The target is the phosphocarrier protein HPr from Aquisphaera.

Target sequence: METRVDADAECPAPVARREVTIVNAYGLHMRPSTRFVKLAGTFRSDVWVDFRGARANGKSLLEMTCLGAEHGTSLEIEAKGPDAEQAVAALAELVAAGFHMDDENS

Starting antibody Fv, with heavy (HC) and light (LC) chains each numbered sequentially: VH: QVQLQQPGAELVKPGTSMKLSCKASGYTSKYYLMHWVKQRPGQGLEWIGMIFPLVDNIKYNENFKSKATLTVDKSSSTAYMQFSSLTSEDSAVYYCVREEIDLDFSPNRIEYWGQGTTLTVSS VL: DIVLTQSPASLAVSLGQRATISCRASESVSDELDDHLHWYQQKPGQPPKLLIFRASKLQSGIPVRFSGSGSRTDFTLTINPVEADDVATYYCHQDFSDPSTFGSGTKLEIK

In silico complex, binder last:
């Protein structure tokens, strides 16, 4: 009997993707980026964020801040690893909540 | 201030299953990890695993993966660790530990420890 | 698993003197942002109490006579001056890599 769970077979690491929209007034500046990076760091999966052709390591504060995404623009969150679905779910919720930047409502 | 309430002691027979509880009271954030830690008498501390209840992400120490199951009942703010088939090697103090995820590089690490449950597995 | 080796296993220090406790990690527990090494104090019948987090940051409510230093694989907890209330067991802890692990402990006594 041959199965894909034999020692000789291995499934690819899970990948998850989610498109999200920036809803806080000042966009992806230092504080939102910090919150994103810190939450992403609790997951084993690799995390990336794509914005207008640029790709940032979602666990790198510098790279995330450098994306410069503005209010009303969209990002794509991608995660790869054993907790990829959980990672994108948590991060998408954070973005949809405006990174909890309550003083940025316009 | 969060407070974690654990039963002080449990005495059980070998071969049984049981569920240890850890009830949180006070202000709570949804961005937290709940850890469990074992300490045998006169010995050091072992991390059992953790759960991130927001997304039901669970990690286990490999040594405990077949022994323990972690869950959280969000409606009662109670974390549980369920043992499969207890042995005398499971006799220890078990702590629950709530770690707030530091989203802002806070000047303090925010963590809360339960007082521990002393589990005795004896005939 | 990352093994944390503490030394000494026990030490006796006169009141008012300095105590130094070492923790060596089998692999680096530091990344570009932080040192993921923490120090705890535990007294009999009590849970561990956080003293120092991220190698060198003093937790709120902990006296300034506690300090931590080190990075990567070599870390030190210093208690200066030692007071009677410091009789306890001290543990280092890393949460850089799963599973998180604790050192074997250092028992501090007053002589």
């Amino acid at each position: 009997m041959e199965t894909r769970v034999d020692a000789d077979a291995e499934c690819p690491a899970p990948v998850a993707r989610r498109e999200v929209t920036i809803v806080n007034a000042y966009g992806l500046h230092m504080r939102p980026s910090t919150r994103f990076v810190k939450l992403a760091g609790t997951f084993r999966s690799d995390v990336w964020v794509d914005f207008r052709g640029a790709r940032a390591n979602g666990k790198s504060l510098l790279e995330m801040t450098c994306l410069g995404a503005e209010h009303g623009t969209s990002l794509e969150i991608e995660a790869k690893g054993p907790d990829a679905e959980q990672a994108v779910a948590a991060l998408a919720e954070l973005v949809a909540a405006g990174f909890h930047m309550d003083d940025e409502n316009s | 201030q969060v407070q974690l309430q654990q039963p002080g002691a449990e005495l059980v027979k070998p071969g049984t299953s049981m569920k240890l509880s850890c009830k949180a009271s006070g202000y709570t954030s949804k961005y937290y990890l709940m850890h469990w830690v074992k300490q045998r008498p006169g010995q050091g501390l072992e991390w059992i695993g953790m759960i991130f209840p927001l997304v039901d992400n669970i990690k286990y120490n490999e040594n405990f993966k077949s022994k323990a199951t972690l869950t959280v009942d969000k409606s009662s703010s109670t974390a549980y660790m369920q043992f499969s088939s207890l042995t005398s090697e499971d006799s220890a103090v078990y702590y629950c530990v709530r770690e707030e995820i530091d989203l802002d590089f806070s000047p303090n690490r925010i963590e809360y420890w339960g007082q521990g449950t002393t589990l005795t597995v004896s005939s | 698993d990352i093994v944390l080796t503490q030394s000494p296993a026990s030490l006796a220090v006169s009141l008012g003197q300095r105590a130094t406790i070492s923790c060596r990690a089998s692999e680096s527990v530091s990344d570009e942002l932080d040192d993921h090494l923490h120090w705890y104090q535990q007294k009999p019948g009590q849970p561990p109490k956080l003293l120092i987090f991220r190698a060198s940051k003093l937790q709120s409510g902990i006296p300034v006579r506690f300090s931590g230093s080190g990075s990567r694989t070599d870390f030190t907890l210093t208690i200066n001056p030692v007071e009677a209330d410091d009789v306890a067991t001290y543990y280092c802890h890393q949460d850089f890599s799963d599973p998180s692990t604790f050192g074997s402990g250092t028992k501090l006594e007053i002589k």

All structures and binding outcomes here are computer predictions, not measurements.

The first candidate carries HC L103D+D104F in CDR-H3, where Leu103 packs against HPr Arg35 and Leu39 and Asp104 forms a salt bridge with that same arginine. The pair is expected to reduce affinity sharply, and no reliable bound structure emerges. Placing a charge at a nonpolar contact and removing the arginine's partner could both be costly, but their effects cannot be separated.

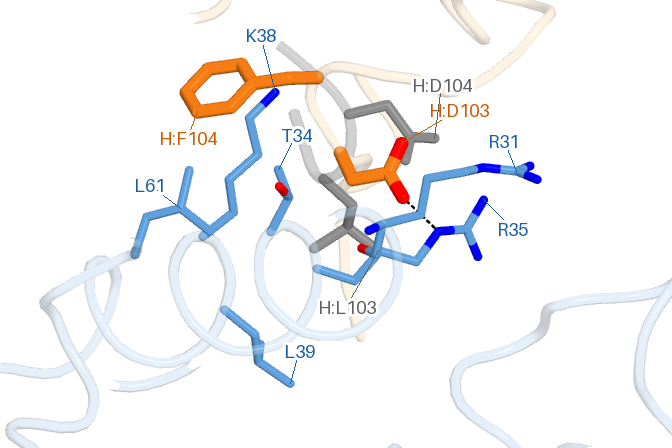
HC L103D+D104F near HPr Arg35 and Leu39, with old side chains in gray, new ones in orange and target residues in blue. In every panel, a dashed line is a polar contact in that particular model; a bond that most other predictions lack is treated as absent in the text.

HC N57Y+D104Q again removes the salt bridge to HPr Arg35, and also replaces a CDR-H2 asparagine that hydrogen-bonds to HPr Asp83 and rests against Gln86. Affinity is expected to stay about the same, so the starting design remains the parent. HC Tyr57 lies against both of the asparagine's partners, while HC Gln104 only grazes HPr Thr34, Arg35 and Lys38. HC Tyr31 gains a hydrogen bond to HPr Glu93, but HC Val55 and Phe105 lose HPr Phe43 and Lys38, respectively. Gains and losses may cancel.

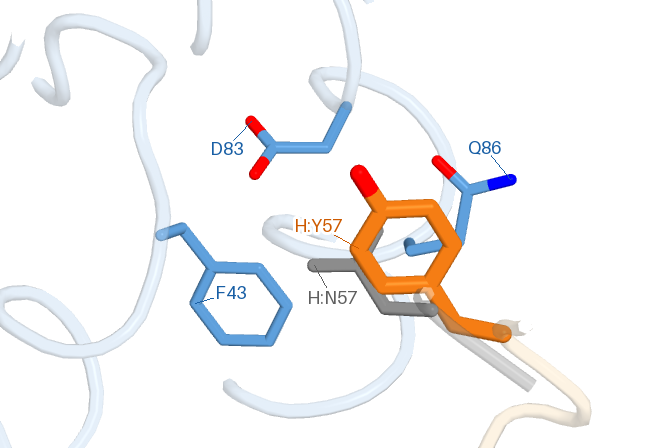
HC N57Y beside HPr Phe43, Asp83 and Gln86.

HC D102S + LC D34F changes two aspartates: the first, in CDR-H3, brushes HPr Lys38, and the second, in CDR-L1, has no lasting target contact. This candidate is expected to reduce affinity and is dropped. Neither new side chain adds a contact, while HC Leu103 loses its packing on HPr Leu39 and HC Phe105 its packing on HPr Lys38. An indirect shift of CDR-H3 is plausible, and either mutation could be responsible.

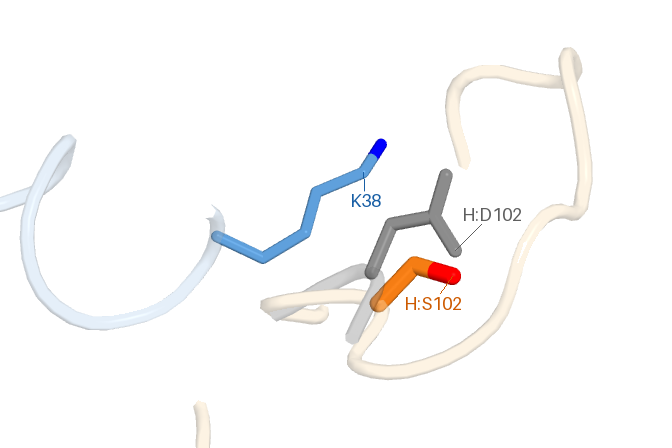
HC D102S beside HPr Lys38.

HC D102Q alone replaces that heavy-chain aspartate, at the fringe of HPr Lys38, with a longer, neutral amide. It is expected to enhance affinity, and this candidate becomes the parent. Glutamine touches the lysine just as lightly, so the contacts do not explain the gain.

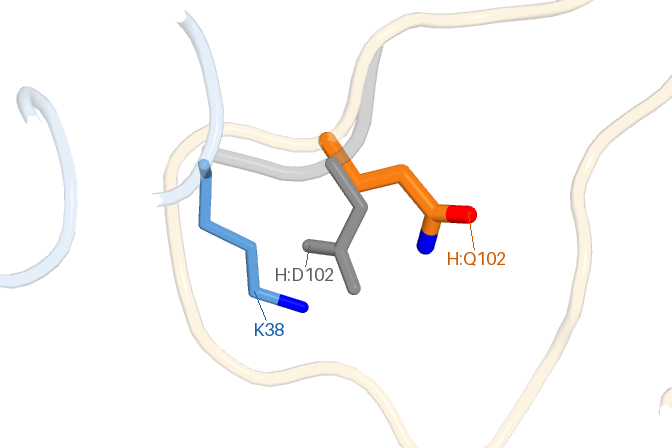
HC D102Q beside HPr Lys38.

LC D98S removes the CDR-L3 carboxylate that forms a salt bridge with Arg44, in an HPr loop. The mutation is expected to reduce affinity, and the aspartate stays. Serine makes no persistent contact with the target, probably because it lacks both the charge and the reach to hold the arginine.

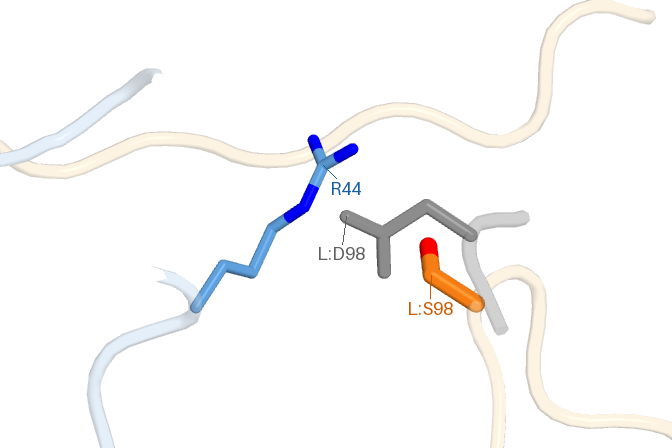
LC D98S beside HPr Arg44.

In CDR-H1, HC K30R exchanges the lysine that pairs with HPr Glu93 for another basic residue. Little change in affinity is expected, and the parent keeps its lysine. Arginine forms the same salt bridge, suggesting that either positive group suits this site.

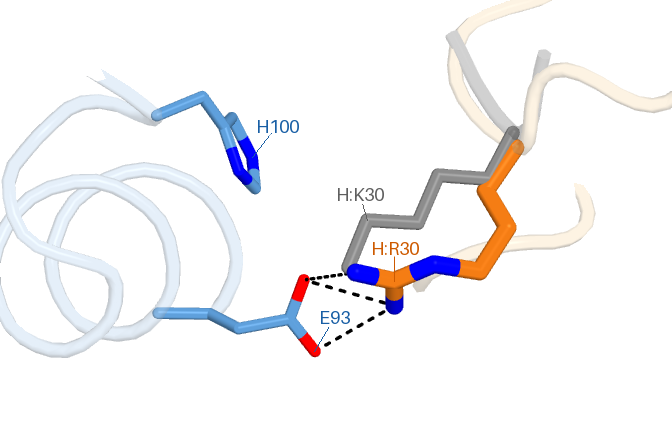
HC K30R near HPr Glu93 and His100.

The next candidate is HC N57L + LC F96L. In the parent, HC Asn57 packs against HPr Gln86, and LC Phe96 in CDR-L3 hydrogen-bonds through its backbone to HPr Arg44. Together the mutations are expected to enhance affinity, and both pass into the new parent. HC Leu57 reaches HPr Phe43 and Asp83 as well as Gln86, whereas LC Leu96 only skims Arg44. Nearby, HC Lys59 gains a salt bridge to HPr Asp83, and LC Asp98 now packs against HPr Arg44. Nonpolar cover for the target's phenylalanine is a plausible benefit, although this candidate alone cannot apportion the credit.

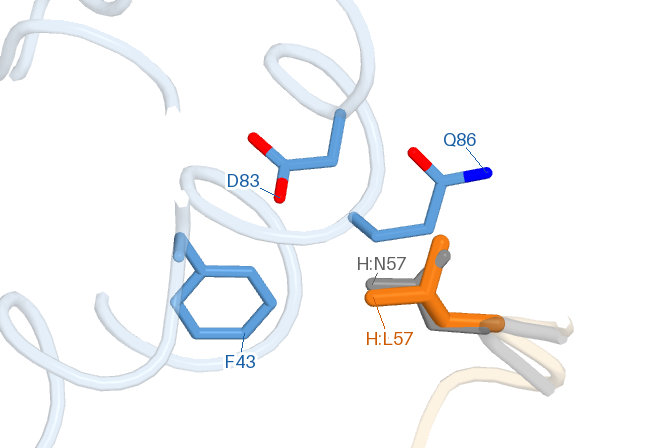
HC N57L beside HPr Phe43, Asp83 and Gln86.

HC K59T replaces a CDR-H2 lysine in mixed surroundings: it pairs with HPr Asp83 but also sits close to the like-charged HPr Arg44. Affinity is expected to be essentially unchanged, and lysine is retained. Threonine makes only a glancing contact with HPr Arg4. Relief of the repulsion may offset the lost salt bridge.

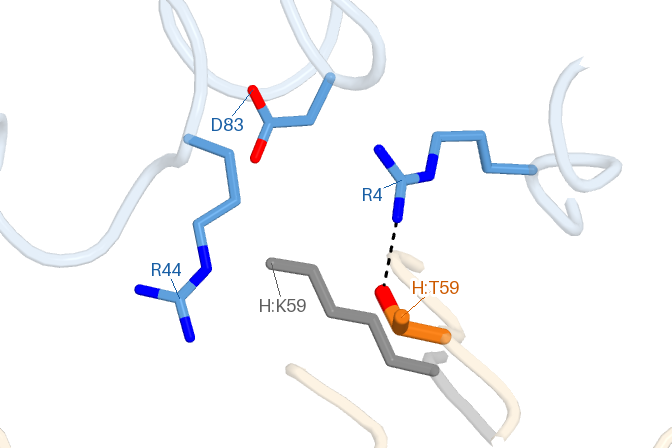
HC K59T near HPr Arg4, Arg44 and Asp83.

HC Y31Q takes away a CDR-H1 ring that packs against HPr Leu39 and His100 and hydrogen-bonds to the histidine. The change is expected to reduce affinity greatly and is rejected. The model finds no dependable way to place this variant on the target. Glutamine can still form hydrogen bonds, so the broad aromatic surface, or the way it positions the hydroxyl, is probably what is missed.

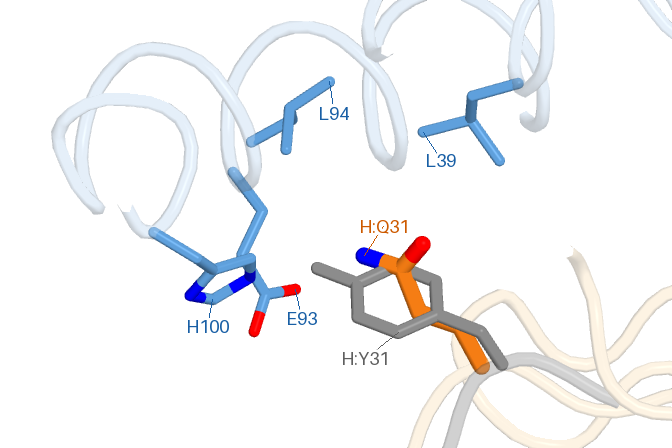
HC Y31Q near HPr Leu39, Glu93, Leu94 and His100.

With HC L57E, an acid replaces the leucine lying against HPr Phe43, Asp83 and Gln86. This is expected to reduce affinity severely, so the parent stands. No convincing complex is predicted. A carboxylate here would probably be repelled by the target's aspartate and lose favorable hydration against its phenylalanine.

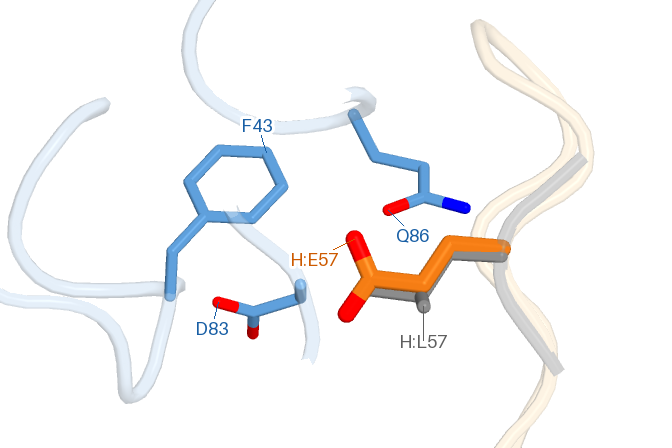
HC L57E, laid onto the parent's pose, beside HPr Phe43, Asp83 and Gln86.

HC L103I swaps the leucine on HPr Arg35 and Leu39 for its β-branched isomer. The swap is expected to reduce affinity and is not kept. Isoleucine retains both contacts, but HC Phe105 no longer packs on HPr Lys38. Branching next to the backbone may alter how CDR-H3 sits along this helix, even though size and hydrophobicity are preserved.

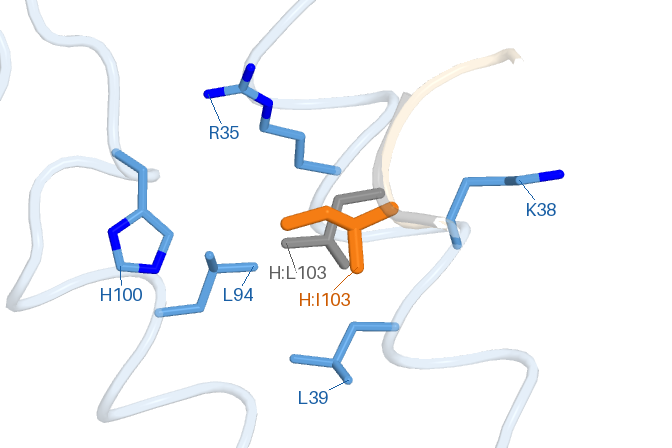
HC L103I near HPr Arg35, Lys38 and Leu39.

HC L57N restores the original asparagine in place of the leucine that touches HPr Phe43, Asp83 and Gln86, leaving LC Leu96 in place. The reversion is expected to reduce affinity, and leucine stays. Asparagine packs only on HPr Gln86. This isolates a contribution from HC Leu57, probably through its reach to HPr Phe43, which the earlier tyrosine also failed to pack against. The value of LC F96L by itself remains unknown.

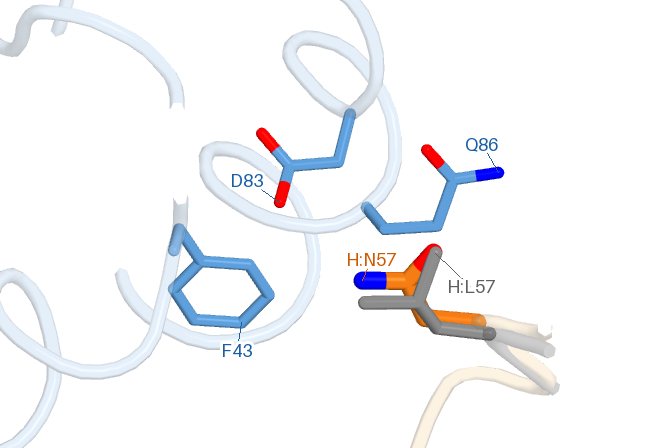
HC L57N beside HPr Phe43, Asp83 and Gln86.

HC V55L adds one carbon to a CDR-H2 valine nestled among HPr Phe43, Gln86, Ala89 and Ala90. It is expected to reduce affinity steeply and is discarded. The bound arrangement can no longer be predicted with confidence. The two alanines probably let valine sit very close to the target's helix, leaving little room for a longer side chain.

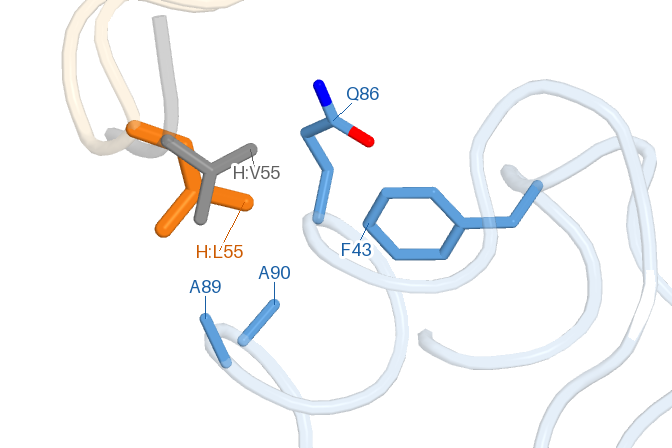
HC V55L among HPr Phe43, Gln86, Ala89 and Ala90.

HC V55T + LC D95W gives that valine a polar replacement of similar shape, and changes a CDR-L3 aspartate whose backbone hydrogen-bonds to HPr Arg44. The combination is expected to reduce affinity substantially, leaving the parent in place. HC Thr55 keeps HPr Gln86 and Ala90 but loses Phe43 and Ala89. LC Trp95 makes no stable target contact, and HC Phe105 slips from HPr Lys38. A hydroxyl may suit the nonpolar site poorly, but the lost light-chain hydrogen bond could matter as well.

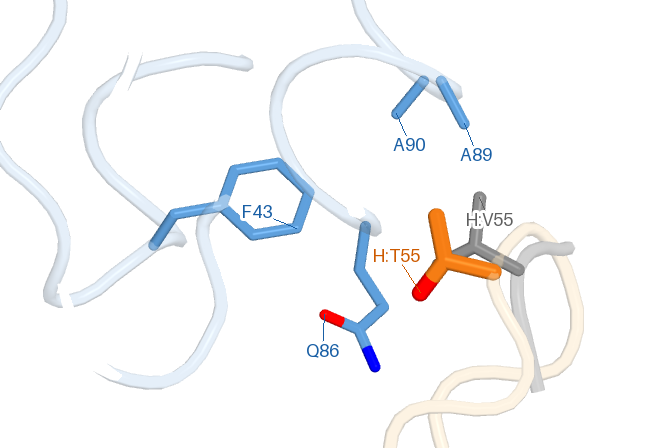
HC V55T among HPr Phe43, Gln86, Ala89 and Ala90.

HC F105L trims the CDR-H3 phenylalanine that spans HPr Thr34, Lys38 and Leu61. Affinity is expected to hold roughly steady, and the parent is unchanged. Leucine packs only on HPr Thr34, so the ring's other contacts appear dispensable. The lost Lys38 contact in earlier candidates is therefore unlikely to explain their outcomes by itself.

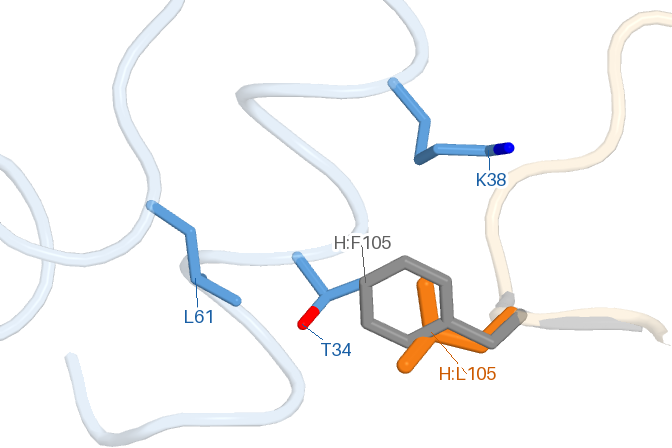
HC F105L near HPr Thr34, Lys38 and Leu61.

HC V55W puts a bulky indole where valine meets HPr Phe43, Gln86, Ala89 and Ala90. This mutation is expected to reduce affinity drastically, and valine is kept. No trustworthy binding geometry results. As with leucine, crowding is the likely cause, since added hydrophobic surface helps only where it fits.

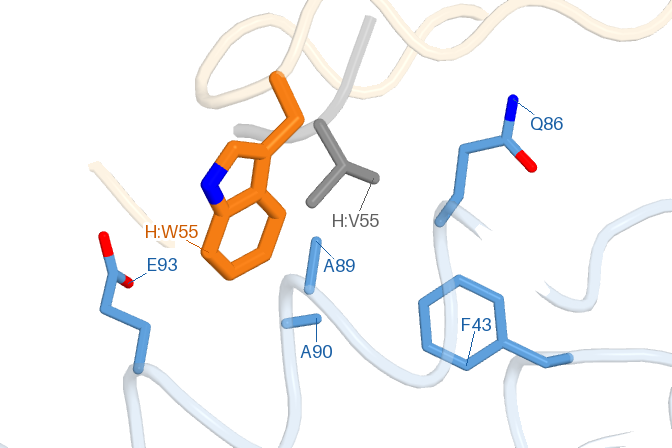
HC V55W, laid onto the parent's pose, among HPr Phe43, Gln86, Ala89, Ala90 and Glu93.

The best design overall carries HC N57L+D102Q and LC F96L. It is expected to enhance affinity greatly over the starting antibody, and its interface is predicted with confidence.

Final sequence: VH: QVQLQQPGAELVKPGTSMKLSCKASGYTSKYYLMHWVKQRPGQGLEWIGMIFPLVDLIKYNENFKSKATLTVDKSSSTAYMQFSSLTSEDSAVYYCVREEIQLDFSPNRIEYWGQGTTLTVSS VL: DIVLTQSPASLAVSLGQRATISCRASESVSDELDDHLHWYQQKPGQPPKLLIFRASKLQSGIPVRFSGSGSRTDFTLTINPVEADDVATYYCHQDLSDPSTFGSGTKLEIK

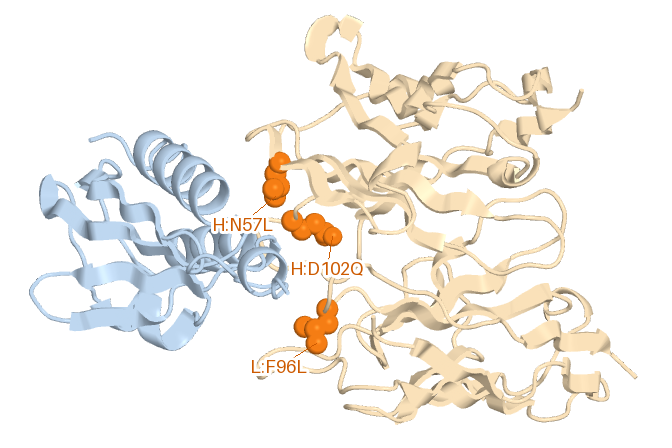
The final complex, with HPr in pale blue, the antibody in pale orange and side chains that differ from the start as orange spheres.

The predictions favor closely fitted nonpolar side chains over HPr Leu39, Phe43, Ala89 and Ala90. HC 55 wants a small, branched valine, HC 57 a leucine that reaches the target's Phe43, and HC 31 a tyrosine that both packs and hydrogen-bonds at the target's His100. At HC 103, leucine is preferred to isoleucine. HC Phe52, on HPr Leu39 and Phe43, and HC Ile101, on HPr Thr42, complete this surface but were not varied.

Around it, the predictions favor LC Asp98 opposite HPr Arg44 and glutamine over aspartate at HC 102. Either lysine or arginine serves at HC 30, opposite HPr Glu93. HC Asp104 pairs with HPr Arg31 and Arg35 in the final design, though its own worth was never isolated. HC 59 tolerates threonine and HC 105 leucine, without expected gain. The changes to avoid are extra bulk at HC 55, an acid at HC 57 beside HPr Asp83, loss of the ring at HC 31, loss of the charge at LC 98, and replacing HC Leu103 and Asp104 together with an acid and an aromatic.